# Minibinder design against an Aphanomyces invadans Myb/SANT-like protein

An asparagine sits on one of the target's helices, a turn along from an isoleucine and a leucine, placing an amide that can donate and accept hydrogen bonds beside a greasy patch. The target is a Myb/SANT-like domain-containing protein from Aphanomyces invadans, possibly just one domain of it, and the binder is an 82-residue miniprotein.

Target sequence: MTTSVKRRVFTEREDVLLLTQVSAEMPFLARRGKIMDVWDSVARNLATIGEFDRPQFDGKKAQARFLILLRDHRDNSNASRHASGAAENVTEKTILLDNLCNQVDEAKQEEGRRMTQ

Starting binder: SIEEILREIEELYEELKAEGLEPKLLVRYHYPVRTPSGRLRVIPFVIALHDPDGRISREARRRFYRLERRLQRAVREEARRQ

In silico complex, binder last:
């Protein structure tokens, strides 16, 4: 019999804590070669919060969860626009993701400009 | 300084409101920063601009992002000083 250990599902609160920490440290702005050092810092700081009780959580896992949240946010935003979006459901998670998504996109554009100069 | 950067962010926000825009600002405490002595320090520094309809100009959004990045750098410097 093959067994696998499944990770516990992230709660809304845990996602907000992660996104708050990412907003504080902005690992996607780090120099090449230092990005994972900042993600490791994100994970270490999260470990000091009792509401974020995840053993063996590290920078790679923090980055992986952030990328999933970012992808899901972009997919939901596209669906809302096609639905003739009047008022949308606004939460702290949504506000953080909206800002972070824009920041990541701005960082990509800035990196592209430096490469052509 | 952190206080100057926060004042610049407030000024930008008031400019946007004067143009008839109603962006939402989220201010959230960053948890936790430990000093070399081991004391826990809470630094309120997450500022997020919410504009889902894209009514804020790209230039104004870039001004906000530059201020936010300056704020994050200033907060990290203050944390190192602890």

All structures are computed rather than measured, and every verdict on binding is a prediction from a modelled interface. Each mutant changes the binder and is compared with the current lead, the best design up to that point. The first lead is the starting binder, which the model cannot place reliably on the target.

## 1. Positions 26 and 58

The form with leucine 26 to serine and arginine 58 to alanine is predicted to grip the target less tightly. The changes remove a hydrophobic side chain from the first strand and a positive charge from the second helix. Neither design docks convincingly, so contacts cannot explain the difference. Both changes are dropped.

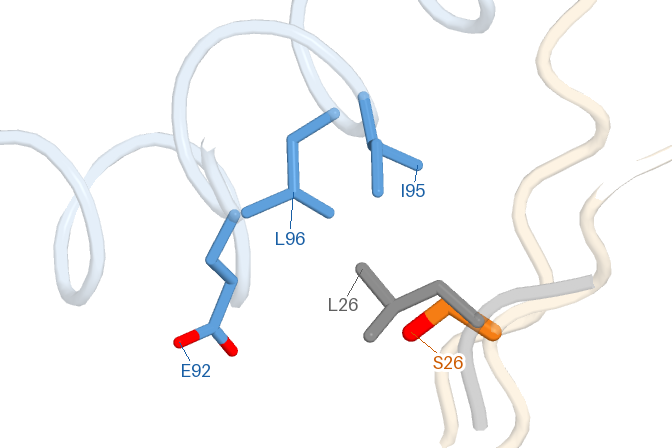
Leucine 26 to serine near target Glu92, Ile95 and Leu96, with the old side chain in gray, the new one in orange and target residues in blue. In every panel, a dashed line is a polar contact in that particular model; the text follows the consensus of the predictions, so the two can differ.

## 2. Positions 26 and 62

The binder bearing leucine 26 to phenylalanine and arginine 62 to glutamate is expected to underperform the current lead. The strand gains an aromatic ring and a charge on the second helix is reversed. With the placement still uncertain, the cause is unclear, and the starting binder remains the lead.

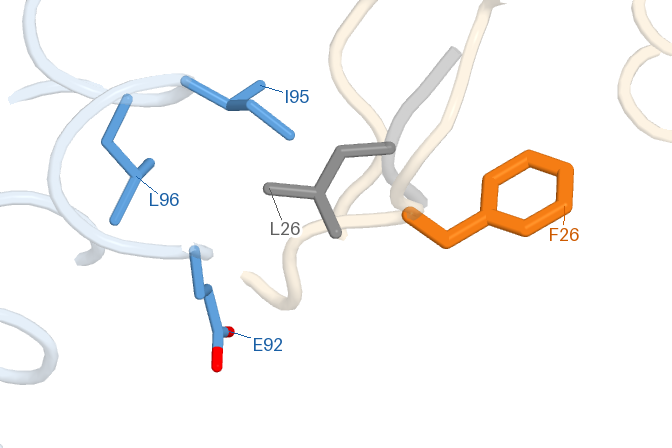
Leucine 26 to phenylalanine near target Glu92, Ile95 and Leu96.

## 3. Positions 33 and 61

If valine 33 to phenylalanine and arginine 61 to lysine are introduced, the binder is predicted to bind better. It now adopts a credible pose, yet neither Phe33, on the second strand, nor Lys61, on the second helix, keeps a stable contact with the target. Any benefit may be indirect and cannot be assigned to either one. Both changes enter the current lead.

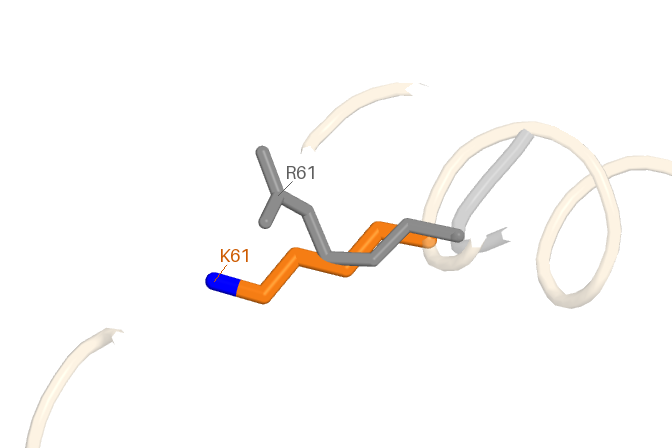
Arginine 61 to lysine, with no target residue close enough to be drawn.

## 4. Position 49

Predicted binding, given leucine 49 to arginine, drops sharply. In the current lead, Leu49 lies on the third strand and hydrogen-bonds through its backbone to target Asn99. The mutant loses its defined pose. Arginine has the same backbone groups, so the long, charged side chain probably disturbs how the strand sits. Leucine stays.

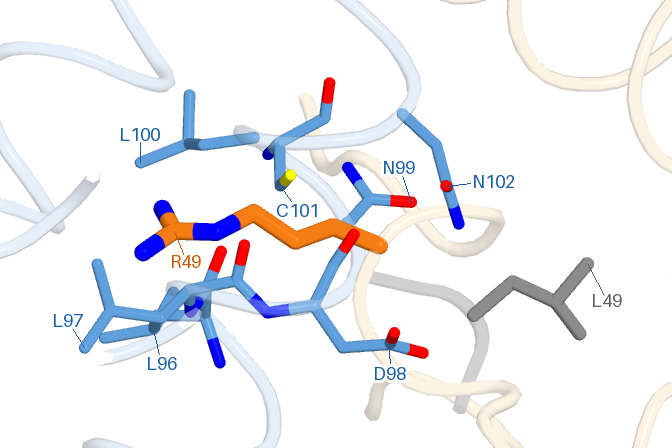
Leucine 49 to arginine, overlaid on the lead's pose, near target Leu96, Asp98, Asn99 and Leu100.

## 5. Positions 30 and 48

The form with histidine 30 to phenylalanine and alanine 48 to threonine is predicted to grip far less tightly. The binder's His30, in a loop, has no lasting target contact, while its Ala48, on the third strand, rests against target Asn99. The mutant cannot be placed reliably. Branched threonine may crowd that asparagine, though the loop change could also contribute. Neither is kept.

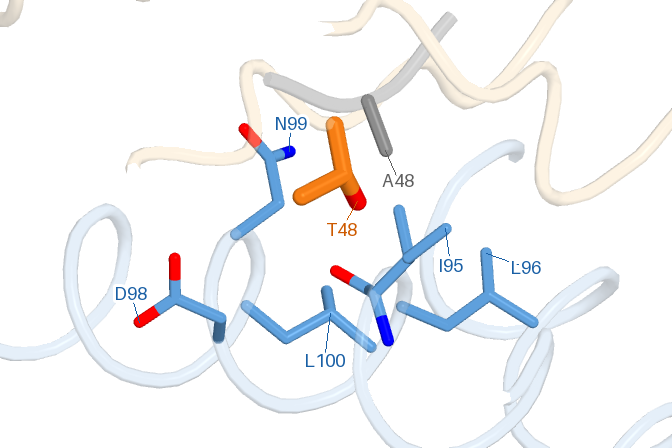
Alanine 48 to threonine, overlaid on the lead's pose, near target Ile95, Leu96 and Asn99.

## 6. Positions 65 and 72

The binder bearing tyrosine 65 to phenylalanine and glutamine 72 to glutamate is expected to fall far short of the current lead. Both sites are on the second helix. Tyr65 hydrogen-bonds to target Asn102 and lies against it, Gln103 and Glu106, while the binder's Gln72 touches target Ala24.

The mutant no longer docks convincingly. Phenylalanine lacks the hydrogen-bonding hydroxyl, and glutamate may bring an unwelcome charge near target Glu25. Their effects cannot be separated, and both are discarded.

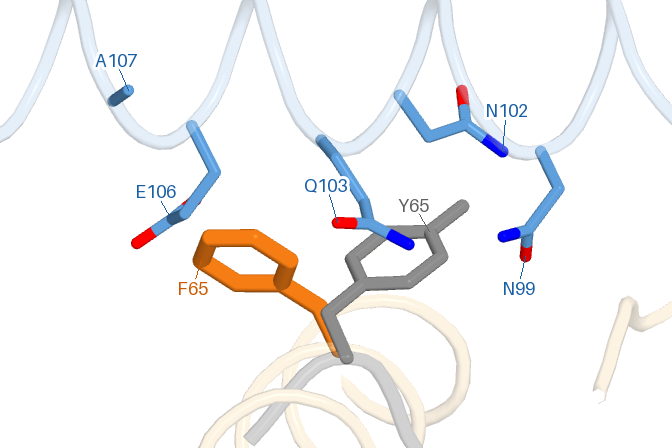
Tyrosine 65 to phenylalanine near target Asn102, Gln103 and Glu106.

## 7. Positions 48 and 62

If alanine 48 to leucine and arginine 62 to lysine are introduced, the binder is predicted to bind much worse. In the lead, Ala48 meets target Asn99, and Arg62 forms a salt bridge with target Glu106 and a hydrogen bond to Gln109. The mutant has no settled pose. Lysine preserves the charge, which makes leucine's bulk a plausible cause, although arginine's reach and hydrogen bonding may also matter. The lead is unchanged.

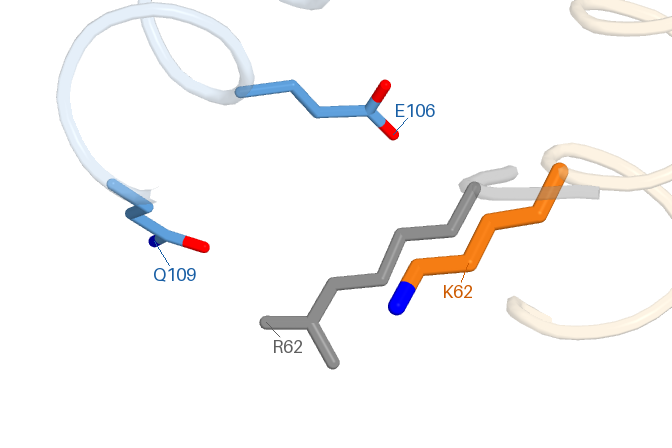
Arginine 62 to lysine near target Glu106 and Gln109.

## 8. Position 48

Modelled binding, given alanine 48 to tyrosine, falls steeply. A large ring replaces the methyl group that sits against target Asn99, and the pose is lost. This change is made alone, so it shows that position 48 can account for such a loss by itself. As with threonine and leucine, lack of room is the likely reason. Alanine is retained.

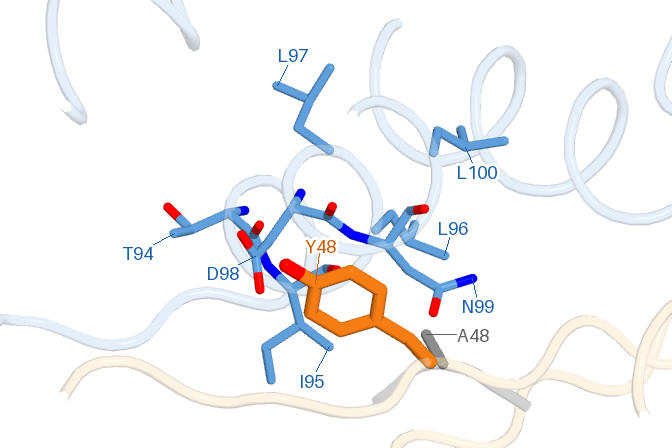
Alanine 48 to tyrosine, overlaid on the lead's pose, near target Ile95, Leu96, Asp98 and Asn99.

## 9. Positions 50 and 69

The form with histidine 50 to threonine and arginine 69 to histidine is predicted to hold the target far more weakly. His50, on the third strand, covers target Val90 and Ile95. Arg69, on the second helix, lies against target Met26 and Leu29, hydrogen-bonds to Gln103 and forms a salt bridge with Glu110.

Both replacements are shorter and may fail to reach these partners. The mutant's placement becomes uncertain, and neither change is adopted.

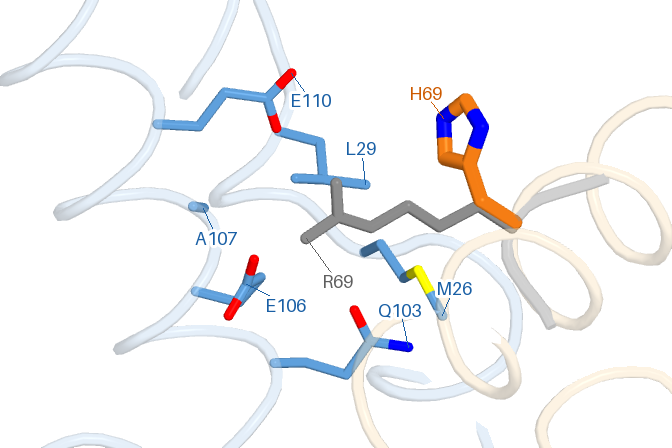
Arginine 69 to histidine, overlaid on the lead's pose, near target Met26, Leu29, Gln103 and Glu110.

## 10. Positions 34 and 62

The binder bearing arginine 34 to lysine and arginine 62 to tyrosine is expected to trail the current lead. Arg34, on the second strand, has no persistent target contact, whereas Arg62 pairs with target Glu106. Tyrosine cannot form that salt bridge, which may be why the mutant lacks a dependable pose, though the accompanying change is not ruled out. Both arginines stay.

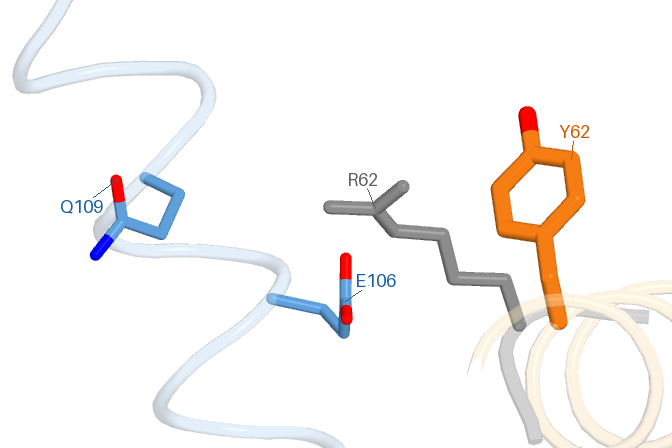
Arginine 62 to tyrosine near target Glu106 and Gln109.

## 11. Positions 30 and 68

If histidine 30 to valine and glutamate 68 to glutamine are introduced, the binder is predicted to bind far better. Val30 reaches target Ala24, giving the loop a hydrophobic contact that histidine lacked. Gln68, on the second helix, keeps the glutamate's packing against target Met26 and its hydrogen bonds to Asn99 and Gln103. A neutral amide may suit these uncharged partners because it costs less to bury.

Elsewhere, binder Tyr31 meets target Ile49 and binder Val46 meets target Ala24, while binder Arg69 loses its salt bridge to target Glu110. Neither change can take sole credit, and both are carried into the current lead.

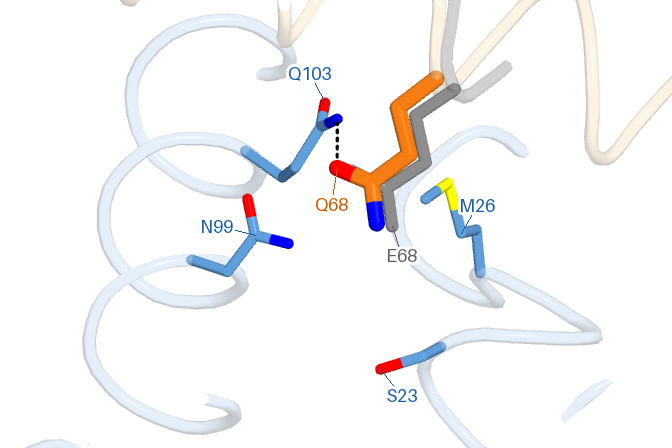
Glutamate 68 to glutamine near target Ser23, Met26, Asn99 and Gln103.

## 12. Positions 48 and 69

Predicted binding, given alanine 48 to glutamate and arginine 69 to isoleucine, drops sharply. Glutamate puts bulk and charge where alanine fits against target Asn99. Isoleucine cannot supply arginine's hydrogen bond to target Gln103 and may not reach Met26 and Leu29. Either could explain why the pose dissolves, and the lead keeps its residues.

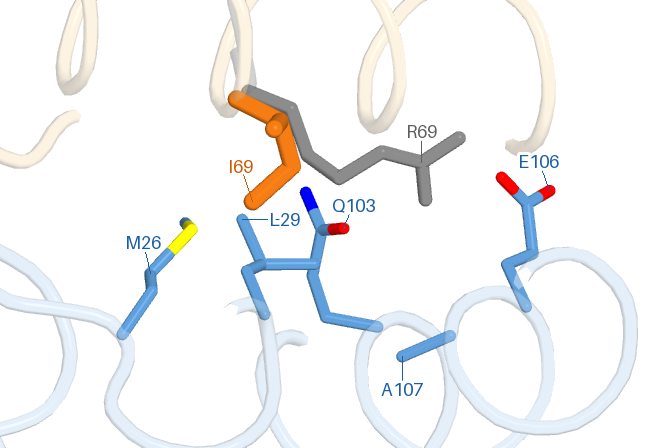
Arginine 69 to isoleucine, overlaid on the lead's pose, near target Met26, Leu29 and Gln103.

## 13. Positions 31 and 65

The form with tyrosine 31 to lysine and tyrosine 65 to alanine is predicted to grip less tightly. Lys31 gives up the loop's contact with target Ile49. Ala65 keeps the backbone hydrogen bond to target Gln103 and still touches Glu106, but loses the bond to Asn102 and the ring's wider packing.

New hydrogen bonds to target Asp98, from binder His50 and the backbone of binder Asp51, apparently do not compensate, and the mutant is set aside. Its pose survives, however, so the Tyr65 hydroxyl is not essential for docking in this background.

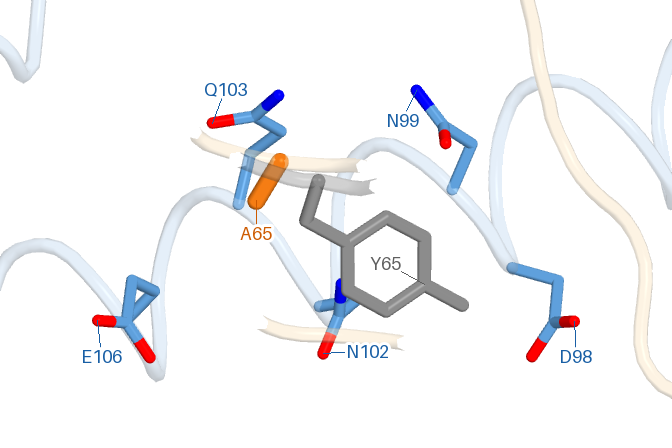
Tyrosine 65 to alanine near target Asn102, Gln103 and Glu106.

## 14. Position 33

The binder bearing phenylalanine 33 to tyrosine is expected to outperform the current lead. Phe33 by now rests against target Asn45, while Tyr33 holds no regular target contact, so local contacts do not explain the gain.

The third strand's packing rearranges: binder Phe45 meets target Ala24 and binder Ile47 meets target Thr20 and Ser23. Binder Val46 leaves target Ser23 and Ala24, and binder Arg28 stops packing against target Glu92. The added hydroxyl may act indirectly by favoring this arrangement. Tyr33 joins the lead.

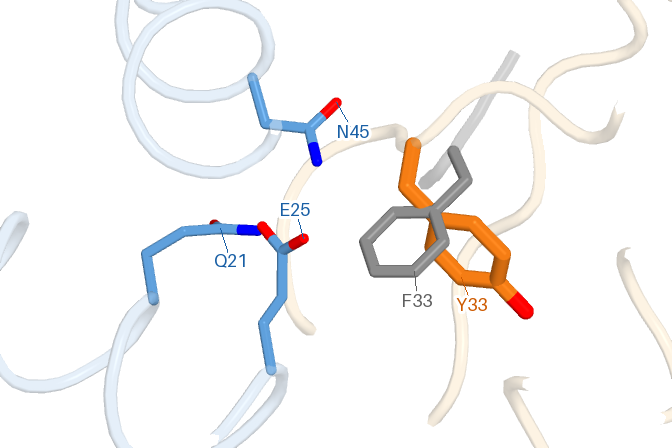
Phenylalanine 33 to tyrosine near target Gln21, Glu25 and Asn45.

## 15. Position 68

If glutamine 68 to tyrosine is introduced, the binder is predicted to bind much worse. Gln68 fits against target Met26 and hydrogen-bonds to Asn99 and Gln103, and the mutant has no trustworthy pose. Glutamate and glutamine share a shape and both make these bonds, whereas a rigid ring is probably too large to do so. Glutamine stays.

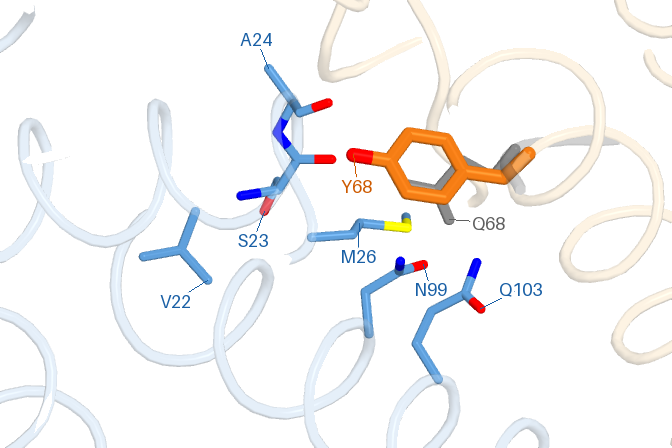
Glutamine 68 to tyrosine, overlaid on the lead's pose, near target Met26, Asn99 and Gln103.

## 16. Positions 26 and 69

Modelled binding, given leucine 26 to methionine and arginine 69 to tyrosine, falls steeply. The new methionine keeps leucine's contacts with target Ile95 and Leu96 and adds Glu92. Tyr69 lies against target Leu29 and Met26 but lacks arginine's hydrogen bond to Gln103.

The binder also shifts. Its Arg28 and Val30 gain packing against target Glu92 and Thr20 respectively, while its Phe45 leaves target Ala24 and its Ile47 leaves target Thr20 and Ser23. The missing hydrogen bond and displaced strand may outweigh the new contacts. Neither change is kept.

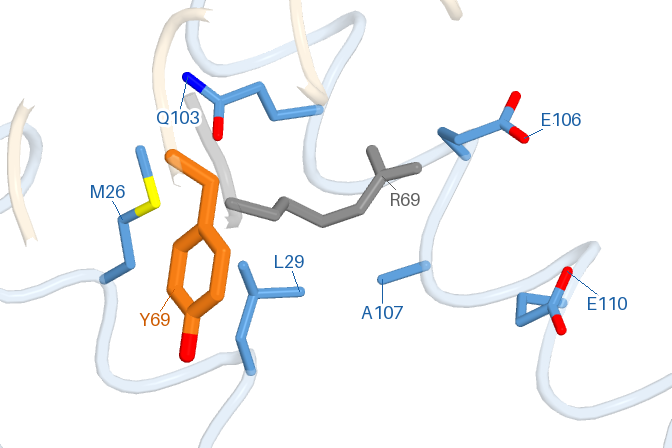
Arginine 69 to tyrosine near target Met26, Leu29 and Gln103.

## The resulting design

The best design is mutant 14, which has a confidently modelled interface and is predicted to bind far better than the start. It carries histidine 30 to valine, valine 33 to tyrosine, arginine 61 to lysine and glutamate 68 to glutamine.

Final binder: SIEEILREIEELYEELKAEGLEPKLLVRYVYPYRTPSGRLRVIPFVIALHDPDGRISREAKRRFYRLQRRLQRAVREEARRQ

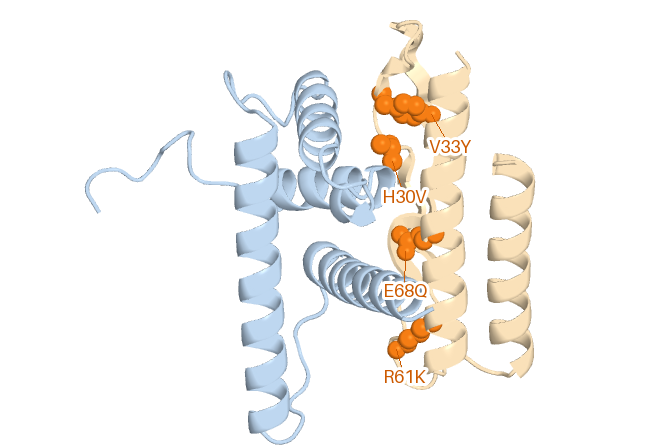
The whole final complex, with the target in pale blue, the binder in pale orange and side chains that differ from the start as orange spheres.

## What this target wants

The predictions favor a binder that surrounds target Asn99. The third strand hydrogen-bonds to it through the backbone of Ile47 and Leu49, with a small alanine between them at position 48. From the second helix, Gln68 bonds to both Asn99 and Gln103 of the target.

Close packing supports this polar center. Binder Leu26, Ile47 and His50 cover the target's Ile95 and Leu96 patch, and hydrophobic Val30 and Phe45 meet target Ala24. Along the second helix, the favored residues are Tyr65 against target Asn102, a long hydrogen-bond donor such as Arg69 for target Gln103, and neutral Gln72 by target Glu25. Binder Arg28 and Arg62 supply positive charge for target Glu92 and Glu106, although Arg62 also lies near the like charge of target Arg113. Tyrosine is preferred to phenylalanine at binder position 33, apparently for indirect reasons.

The clearest things to avoid in the binder, each tested alone, are tyrosine at 48 or 68 and arginine at 49. Every mutant that enlarges Ala48 or replaces Leu26, Arg62, Tyr65 or Arg69 is also predicted to bind worse, but most of that evidence comes from paired changes and is less certain for any one position.